# Reshaping a nanobody's interface with an AtuA-related protein

Our starting design is a 125-residue nanobody that sits against a bacterial AtuA-related protein, mainly through its CDR2 and CDR3 loops.

Target sequence: MPKVMLKDVCHARSGDKGDTVNLGLLCYDPADYDWVKQHVTAEAVLKHFAPLAKGPARRFELPNLSAFNFLIEHALDGGVTKALMIDGHGKGYSACLLEMMIDCDVAPKGLASRGHPGQPTGEAA

Starting nanobody: QVQLVETGGGLVQAGGSLRLSCAASGRTFSDKVMAWFRQAPGTEREFVALITWLGLSDYADSVKGRFVISRDNDKNMAYLQMNSLKSEDTAIYYCGASESFDLKLLRRPEGYAYWGQGTQVTVSS

Predicted starting complex, target first:
């Protein structure tokens, strides 16, 4: 059973307003949109940030961009940001999201096609 | 802190083609979403097309199949190739740039922090 780290499939950006965190998640390869849609649900994202983010979480689908937004409410009541700093990571919300590990039956097609996980560039490694 | 300048507008007969250019200067171009909006007299700015920093594009239904957005990160340029022009395409065309994480706003003017001054496109019958 493949285990895939989200950073190998997607790019992410994040910001906040008040106690709500907003995460933009973009597939490197459009072929992976449906795979991400299946595995990276609002519930999975909220669980990844639990118990520090109380939710609810909402997912907005942007299929033309092979992308999603996630809004996580009640995320910054001293929880998510503080916990990330206390754990010594110093990471932003997008970096935390991209560390999500996904157990899946089939690996994302775009990952296999690239030959190398991560960035969509064509450089020879 | 990005400055945008549109060029390439003009008068063209229906069925004709134009190519608009958007030159960007200032901060880095390659991490921005670039978009074209248009505005006819008495209307609000209307989404036309966008292209993400990953090279994925999205179009308004009214221009799909006729317009093509592209970018050249080495030259800090975005382009809009407009084919099969119709009289209803007559408008001032504006280039916009966004560094937002809120991807669901990218079809709306509110998603863009930087704007050019616009270039007039007039399609005659």
């Amino acid at each position: 059973m493949p285990k895939v780290m989200l950073k190998d499939v997607c790019h992410a950006r994040s910001g906040d307003k008040g106690d709500t965190v907003n995460l933009g998640l973009l597939c490197y390869d459009p072929a992976d949109y449906d795979w991400v849609k299946q595995h990276v649900t609002a519930e999975a994202v909220l669980k990844h940030f639990a118990p520090l983010a109380k939710g609810p979480a909402r997912r907005f689908e942007l299929p033309n961009l092979s992308a999603f937004n996630f809004l996580i409410e009640h995320a910054l009541d001293g929880g998510v940001t503080k916990a990330l700093m206390i754990d010594g990571h110093g990471k932003g919300y997008s970096a935390c999201l991209l560390e999500m590990m996904i157990d899946c039956d089939v690996a994302p097609k775009g990952l296999a096609s690239r030959g190398h996980p991560g960035q969509p560039t064509g450089e020879a490694a | 802190q990005v400055q945008l300048v549109e060029t390439g507008g003009g008068l063209v007969q229906a069925g004709g083609s134009l190519r608009l250019s958007c030159a960007a200067s200032g901060r880095t171009f390659s991490d921005k979403v670039m978009a074209w909006f248009r505005q006819a007299p008495g209307t609000e700015r209307e989404f036309v097309a966008l292209i993400t920093w990953l090279g994925l594009s999205d179009y308004a239904d009214s221009v799909k199949g006729r317009f093509v957005i592209s970018r050249d990160n080495d030259k800090n340029m975005a382009y809009l190739q407009m084919n099969s022009l119709k009289s209803e395409d007559t408008a001032i065309y504006y280039c916009g740039a966004s560094e937002s994480f809120d991807l669901k706003l990218l079809r709306r003017p509110e998603g863009y922090a930087y704007w050019g001054q616009g270039t007039q496109v007039t399609v005659s019958s």

Numbering is sequential along each chain, with no antibody scheme, and residues belong to the nanobody unless marked as the target's.

In CDR3, Phe101, Leu103 and Lys104 lie against the target's strands, each making a backbone hydrogen bond to target Asn69. In CDR2, Trp53 covers target His11, Arg13 and Leu26, while Asp58 hydrogen-bonds to the target's helical Asn64. Asp31 in CDR1 and Glu99 in CDR3 make backbone hydrogen bonds to target Arg13.

All structures and outcomes here are computed predictions, untested by experiment. Each mutant is compared with the baseline, the best design so far.

## Mutant 1

Problem: Do Leu56Ile in CDR2 and Phe101His and Leu103Arg in CDR3 leave the target more firmly bound?

Solution: No, far less firmly, the prediction says. No reliable pose emerges. Leu103 normally rests on target Gly24, Leu26, Leu62 and Asn69, a largely nonpolar patch that probably suits arginine poorly, though any of the three mutations could contribute.

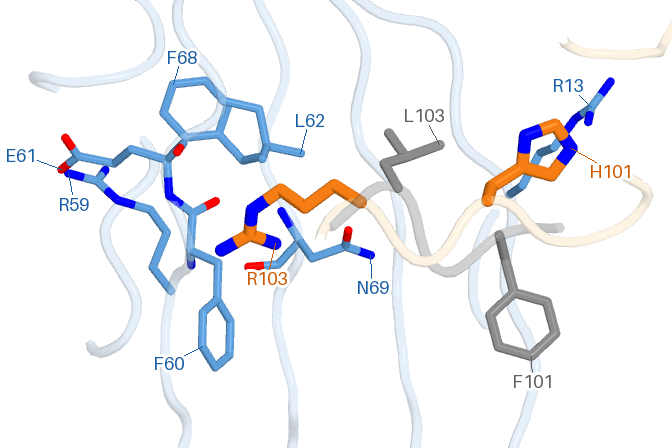
Leu103Arg and Phe101His overlaid on the baseline pose near target Arg13, Leu62 and Asn69, with old side chains gray, new ones orange and target residues blue. Dashes in these pictures mark polar contacts in a single prediction; the description keeps to bonds found in a majority of the models.

## Mutant 2

Problem: Do Glu99Asp and Lys104Met, both in CDR3, make a better binder?

Solution: Yes, a better predicted binder, and both enter the baseline. Asp99 keeps the backbone bond to target Arg13. Lys104 touched target Phe60; Met104 packs against target Phe60, Leu62 and Asn69, though its backbone bond goes. An uncharged, flexible chain plausibly suits this greasy surface, but neither mutation is tested alone.

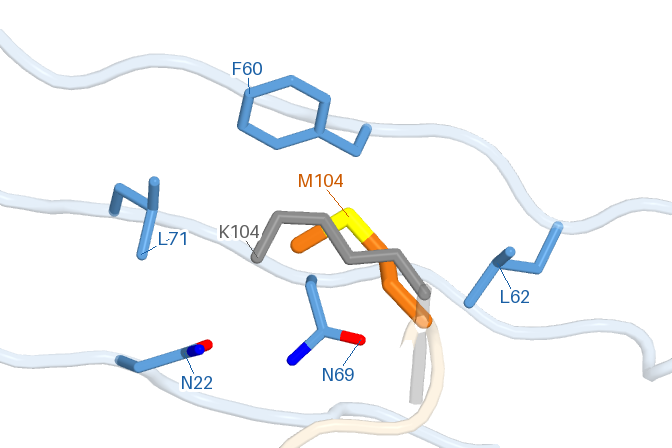
Lys104Met beside target Phe60, Leu62 and Asn69.

## Mutant 3

Problem: Would Asp31Val in CDR1 and Leu103Val in CDR3 mature affinity?

Solution: No, predicted affinity erodes sharply, and the nanobody finds no convincing placement. Valine may be too short to fill Leu103's place on the strands, although replacing Asp31 beside target Arg13 could also matter.

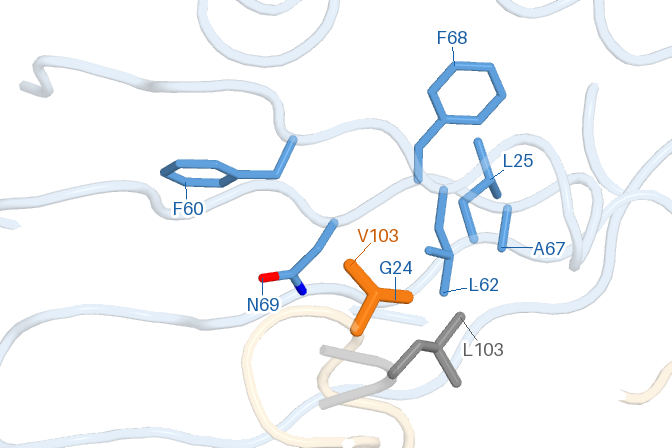
Leu103Val near target Gly24, Leu62 and Asn69.

## Mutant 4

Problem: Does Leu103Ile alone sacrifice binding strength?

Solution: Yes, modelled strength falls. Isoleucine still meets target Gly24, Leu62 and Asn69 but misses target Leu26, and Phe101 loses its backbone bond to target Asn69. A new contact between Leu50 and target Leu65 does not compensate. Since the two side chains are equal in size, where they branch seems to matter.

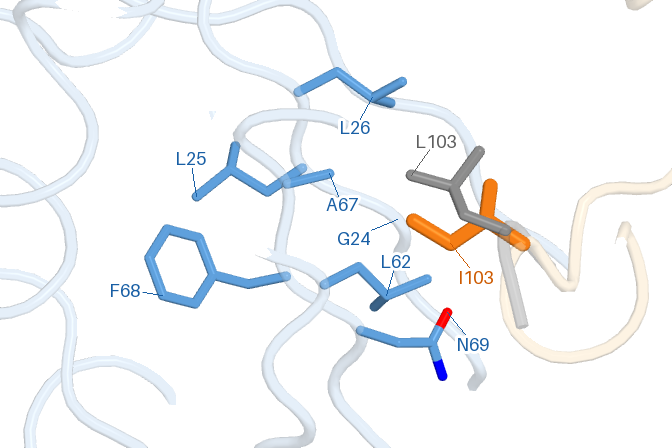
Leu103Ile among target Gly24, Leu26, Leu62 and Asn69.

## Mutant 5

Problem: What does Leu56Met in CDR2 do to binding?

Solution: Predicted binding improves, and Met56 joins the baseline. It keeps leucine's contacts with target Pro30 and Leu65 and adds target Ser66, while Leu50 settles against target Leu65. The longer, unbranched chain probably follows this surface more closely.

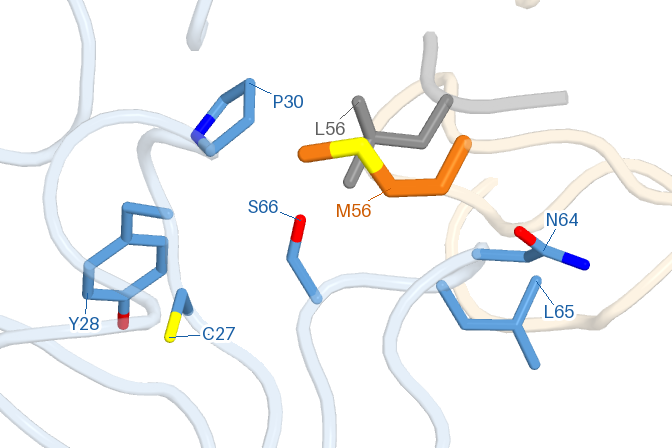
Leu56Met beside target Pro30, Leu65 and Ser66.

## Mutant 6

Problem: Does Leu50Phe in CDR2 tighten the hold on the target?

Solution: No, the computed hold is much weaker. Both residues touch target Leu65, so the ring gains no new partner, and Leu103 loses target Gly24. The extra bulk may nudge CDR3 out of place.

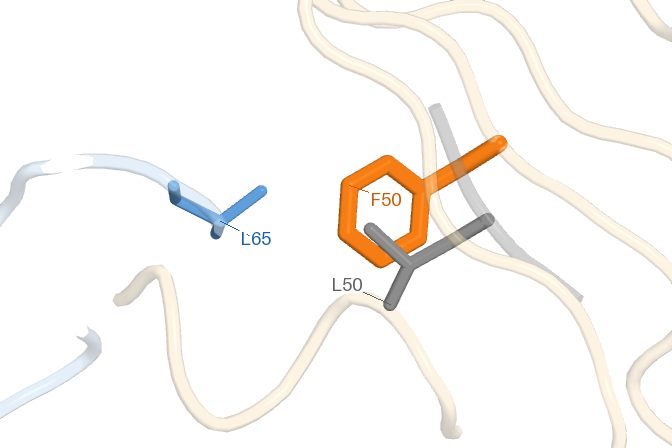
Leu50Phe next to target Leu65.

## Mutant 7

Problem: Is the version with Met56Asn in CDR2 and Asp99Glu and Met104Pro in CDR3 a better binder?

Solution: No, it is predicted to be far poorer. Asn56 hydrogen-bonds to the backbone of target Leu65 but gives up target Pro30 and Ser66. Pro104 retains only target Leu62, while Glu99 keeps its backbone bond. Losing both methionines' packing is a likely cost.

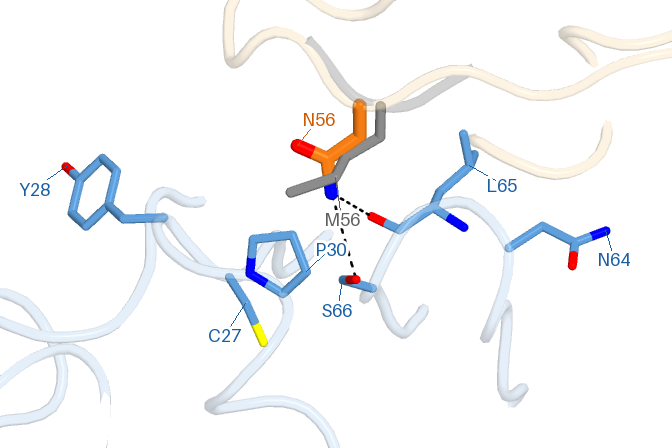
Met56Asn near target Pro30, Leu65 and Ser66.

## Mutant 8

Problem: Would Thr52Glu and Ser57Tyr in CDR2, with Phe101Tyr in CDR3, raise affinity?

Solution: No, expected affinity drops steeply. Glu52 presses against target Leu26, Tyr57 stays peripheral, and Tyr101 keeps the ring's contacts and regains a backbone bond to target Asn69. However, Leu50 and Met56 both lose target Leu65, perhaps because a charge beside nonpolar residues unsettles CDR2.

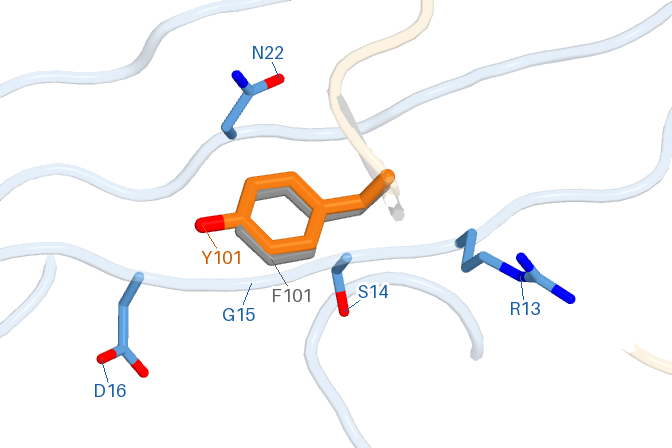
Phe101Tyr beside target Arg13, Ser14, Gly15 and Asn22.

## Mutant 9

Problem: Do Met56Lys in CDR2 and Ser100Phe in CDR3 cost binding strength?

Solution: Yes, the predicted loss is large. Lys56 no longer reaches target Ser66. Phe100 leans on target Arg13, which serine only grazed, but Phe101 loses target Asn22. Either the new charge or the new bulk could be responsible.

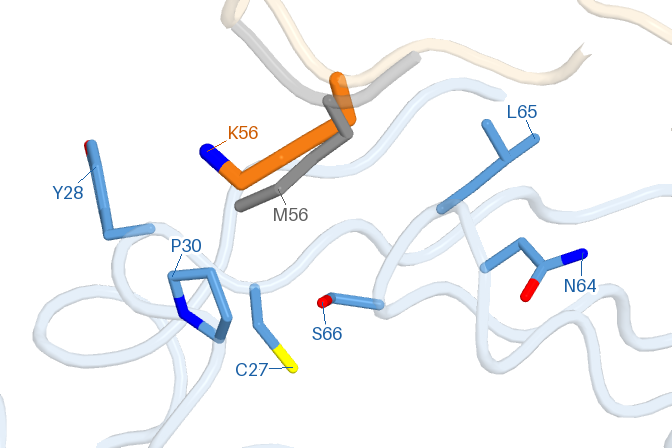
Met56Lys near target Pro30, Leu65 and Ser66.

## Mutant 10

Problem: How does binding respond to Leu54Ile in CDR2 and Leu106Asn in CDR3?

Solution: Modelled binding is badly impaired. Ile54 keeps target Leu26 and Tyr28, while Asn106 drops a faint contact with target Leu65. Thr52 and Trp53 gain contacts, but Met56 loses target Ser66 and Leu103 loses target Gly24. Leu106 may help support the loops, though this pair cannot establish that.

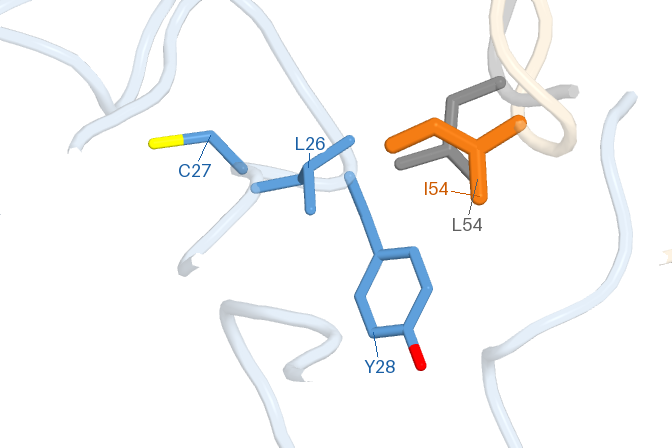
Leu54Ile beside target Leu26, Cys27 and Tyr28.

## Mutant 11

Problem: Is the target held more firmly with Asp58Asn in CDR2?

Solution: No, far less firmly in the prediction. Asn58 trades the hydrogen bond and packing with target Asn64 for contact with target Leu65, and Asp102 slips off target Asn22. The shapes are nearly identical, suggesting that the carboxylate itself matters.

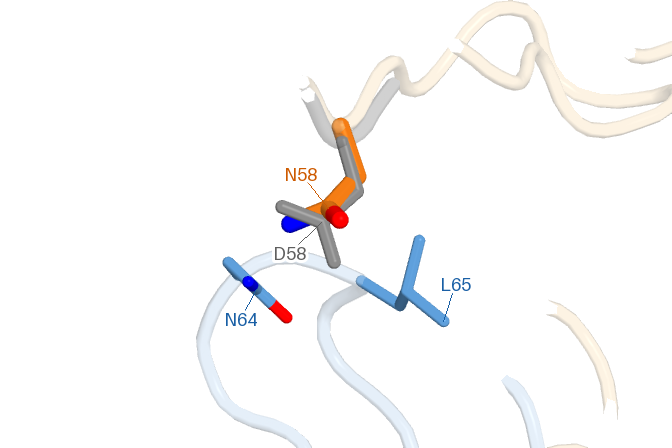
Asp58Asn next to target Asn64 and Leu65.

## Mutant 12

Problem: Does combining Met56Lys and Asp58Asn in CDR2 give a better binder?

Solution: No, a much poorer one is predicted. Lys56 keeps only target Pro30, and Asn58 merely brushes target Asn64 and Leu65. Leu50 and Leu103 also lose packing. As with Asp58Asn alone, the missing bond to target Asn64 probably hurts.

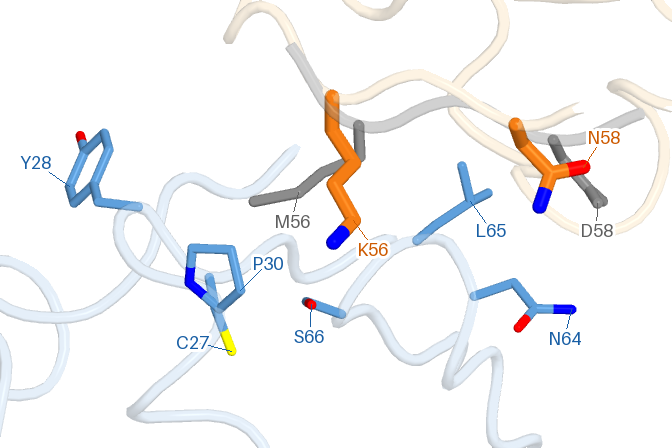
Met56Lys and Asp58Asn near target Pro30, Asn64 and Leu65.

## Mutant 13

Problem: Do Leu50Ile in CDR2 and Phe101Thr in CDR3 mature affinity?

Solution: No, computed affinity stays roughly flat, so the baseline stands. Ile50 still meets target Leu65. Thr101 keeps target Arg13 and Ser14, loses target Gly15 and makes a backbone hydrogen bond to target Asn22. The aromatic ring appears dispensable.

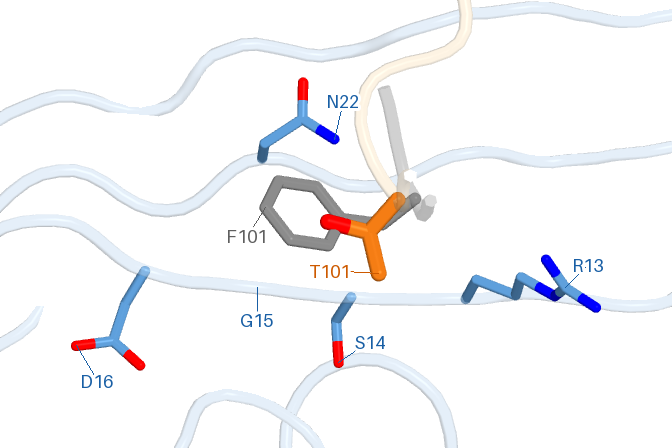
Phe101Thr beside target Arg13, Ser14 and Asn22.

## Mutant 14

Problem: Do Asp31Glu, Trp53Gly and Asp99Leu, one in each CDR, sacrifice strength?

Solution: Yes, predicted strength falls heavily. Glu31 forms a salt bridge with target Arg13, but Leu99 loses its backbone bond to that residue. Glycine leaves nothing to replace tryptophan's packing against target His11, Arg13 and Leu26, plausibly the largest cost.

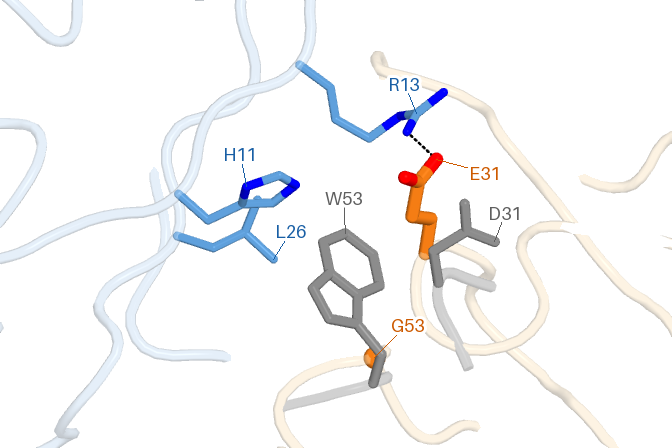
Trp53Gly and Asp31Glu near target His11, Arg13 and Leu26.

## Mutant 15

Problem: What happens to binding with Ser57Arg in CDR2 and Ser100Ala and Phe101Glu in CDR3?

Solution: It is predicted to improve, and all three enter the baseline. Arg57 and Ala100 only skim the target, as the serines did. Glu101 exchanges the ring's packing for a backbone hydrogen bond to target Asn22. These contacts do not readily explain the gain, though attraction to target Arg13 or Lys91 might contribute.

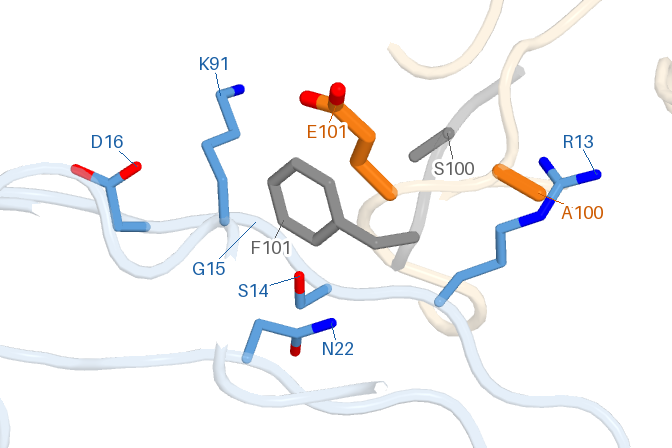
Phe101Glu and Ser100Ala near target Arg13, Asn22 and Lys91.

## Mutant 16

Problem: Do Asp58His in CDR2 and Glu101Arg and Asp102His in CDR3 give a firmer grip?

Solution: No, the modelled grip is far weaker, with no dependable pose. The replaced acidic residues contacted target Asn64 and Asn22, and Arg101 may also repel target Arg13. Their effects cannot be separated here.

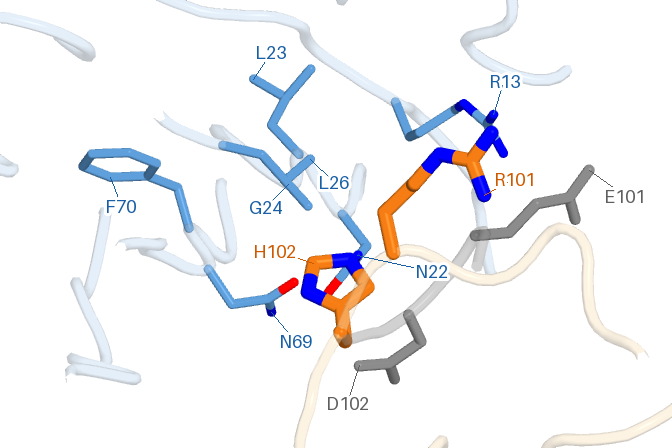
Glu101Arg and Asp102His overlaid on the baseline pose near target Arg13, Asn22 and Asn69.

## Mutant 17

Problem: Do Thr52Ile and Leu54Lys in CDR2 produce a better binder?

Solution: No, a poorer predicted binder. Ile52 turns a glancing touch on target Leu65 into packing, and Trp53 gains a hydrogen bond to target His11. Lys54 keeps target Tyr28 but swaps target Leu26 for His11, possibly giving up a useful nonpolar match.

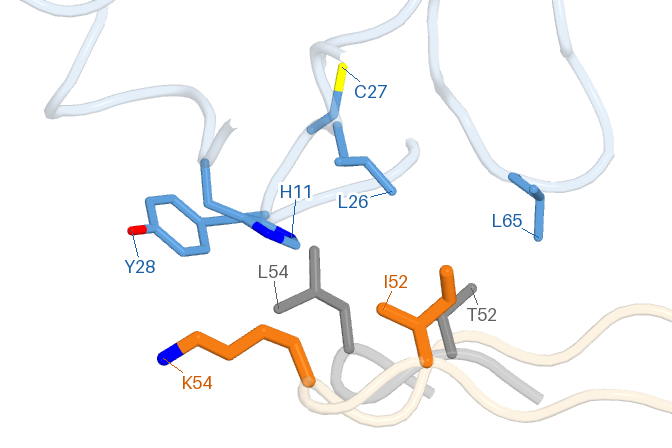
Leu54Lys and Thr52Ile near target His11, Leu26, Tyr28 and Leu65.

## What this target wants

The best design is mutant 15, carrying Leu56Met, Ser57Arg, Glu99Asp, Ser100Ala, Phe101Glu and Lys104Met. It is predicted to bind far better than the start, through a confidently modelled interface.

Final nanobody: QVQLVETGGGLVQAGGSLRLSCAASGRTFSDKVMAWFRQAPGTEREFVALITWLGMRDYADSVKGRFVISRDNDKNMAYLQMNSLKSEDTAIYYCGASDAEDLMLLRRPEGYAYWGQGTQVTVSS

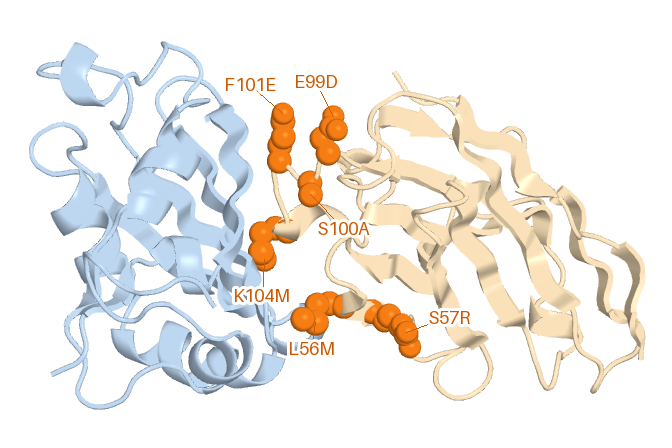
The final complex, with the target pale blue, the nanobody pale orange and the mutated side chains as orange spheres.

The predictions favor nonpolar cover for the target's strands: Trp53 over target His11, Arg13 and Leu26, Leu54 beside target Leu26, Leu103 over target Gly24 and Leu62, and Met104 against target Phe60. By the helices, they favor flexible Met56 against target Pro30 and Leu65, and aspartate at 58 to bond with target Asn64. Near target Arg13 and Asn22, they favor backbone hydrogen bonds and acidic residues, with no need for a ring at 101.

The clearest things to avoid, each tested alone, are phenylalanine at 50, asparagine at 58 and isoleucine at 103. Combined mutations argue more tentatively against removing Trp53, putting proline at 104, or placing positive charge at 54, 56, 101 or 103.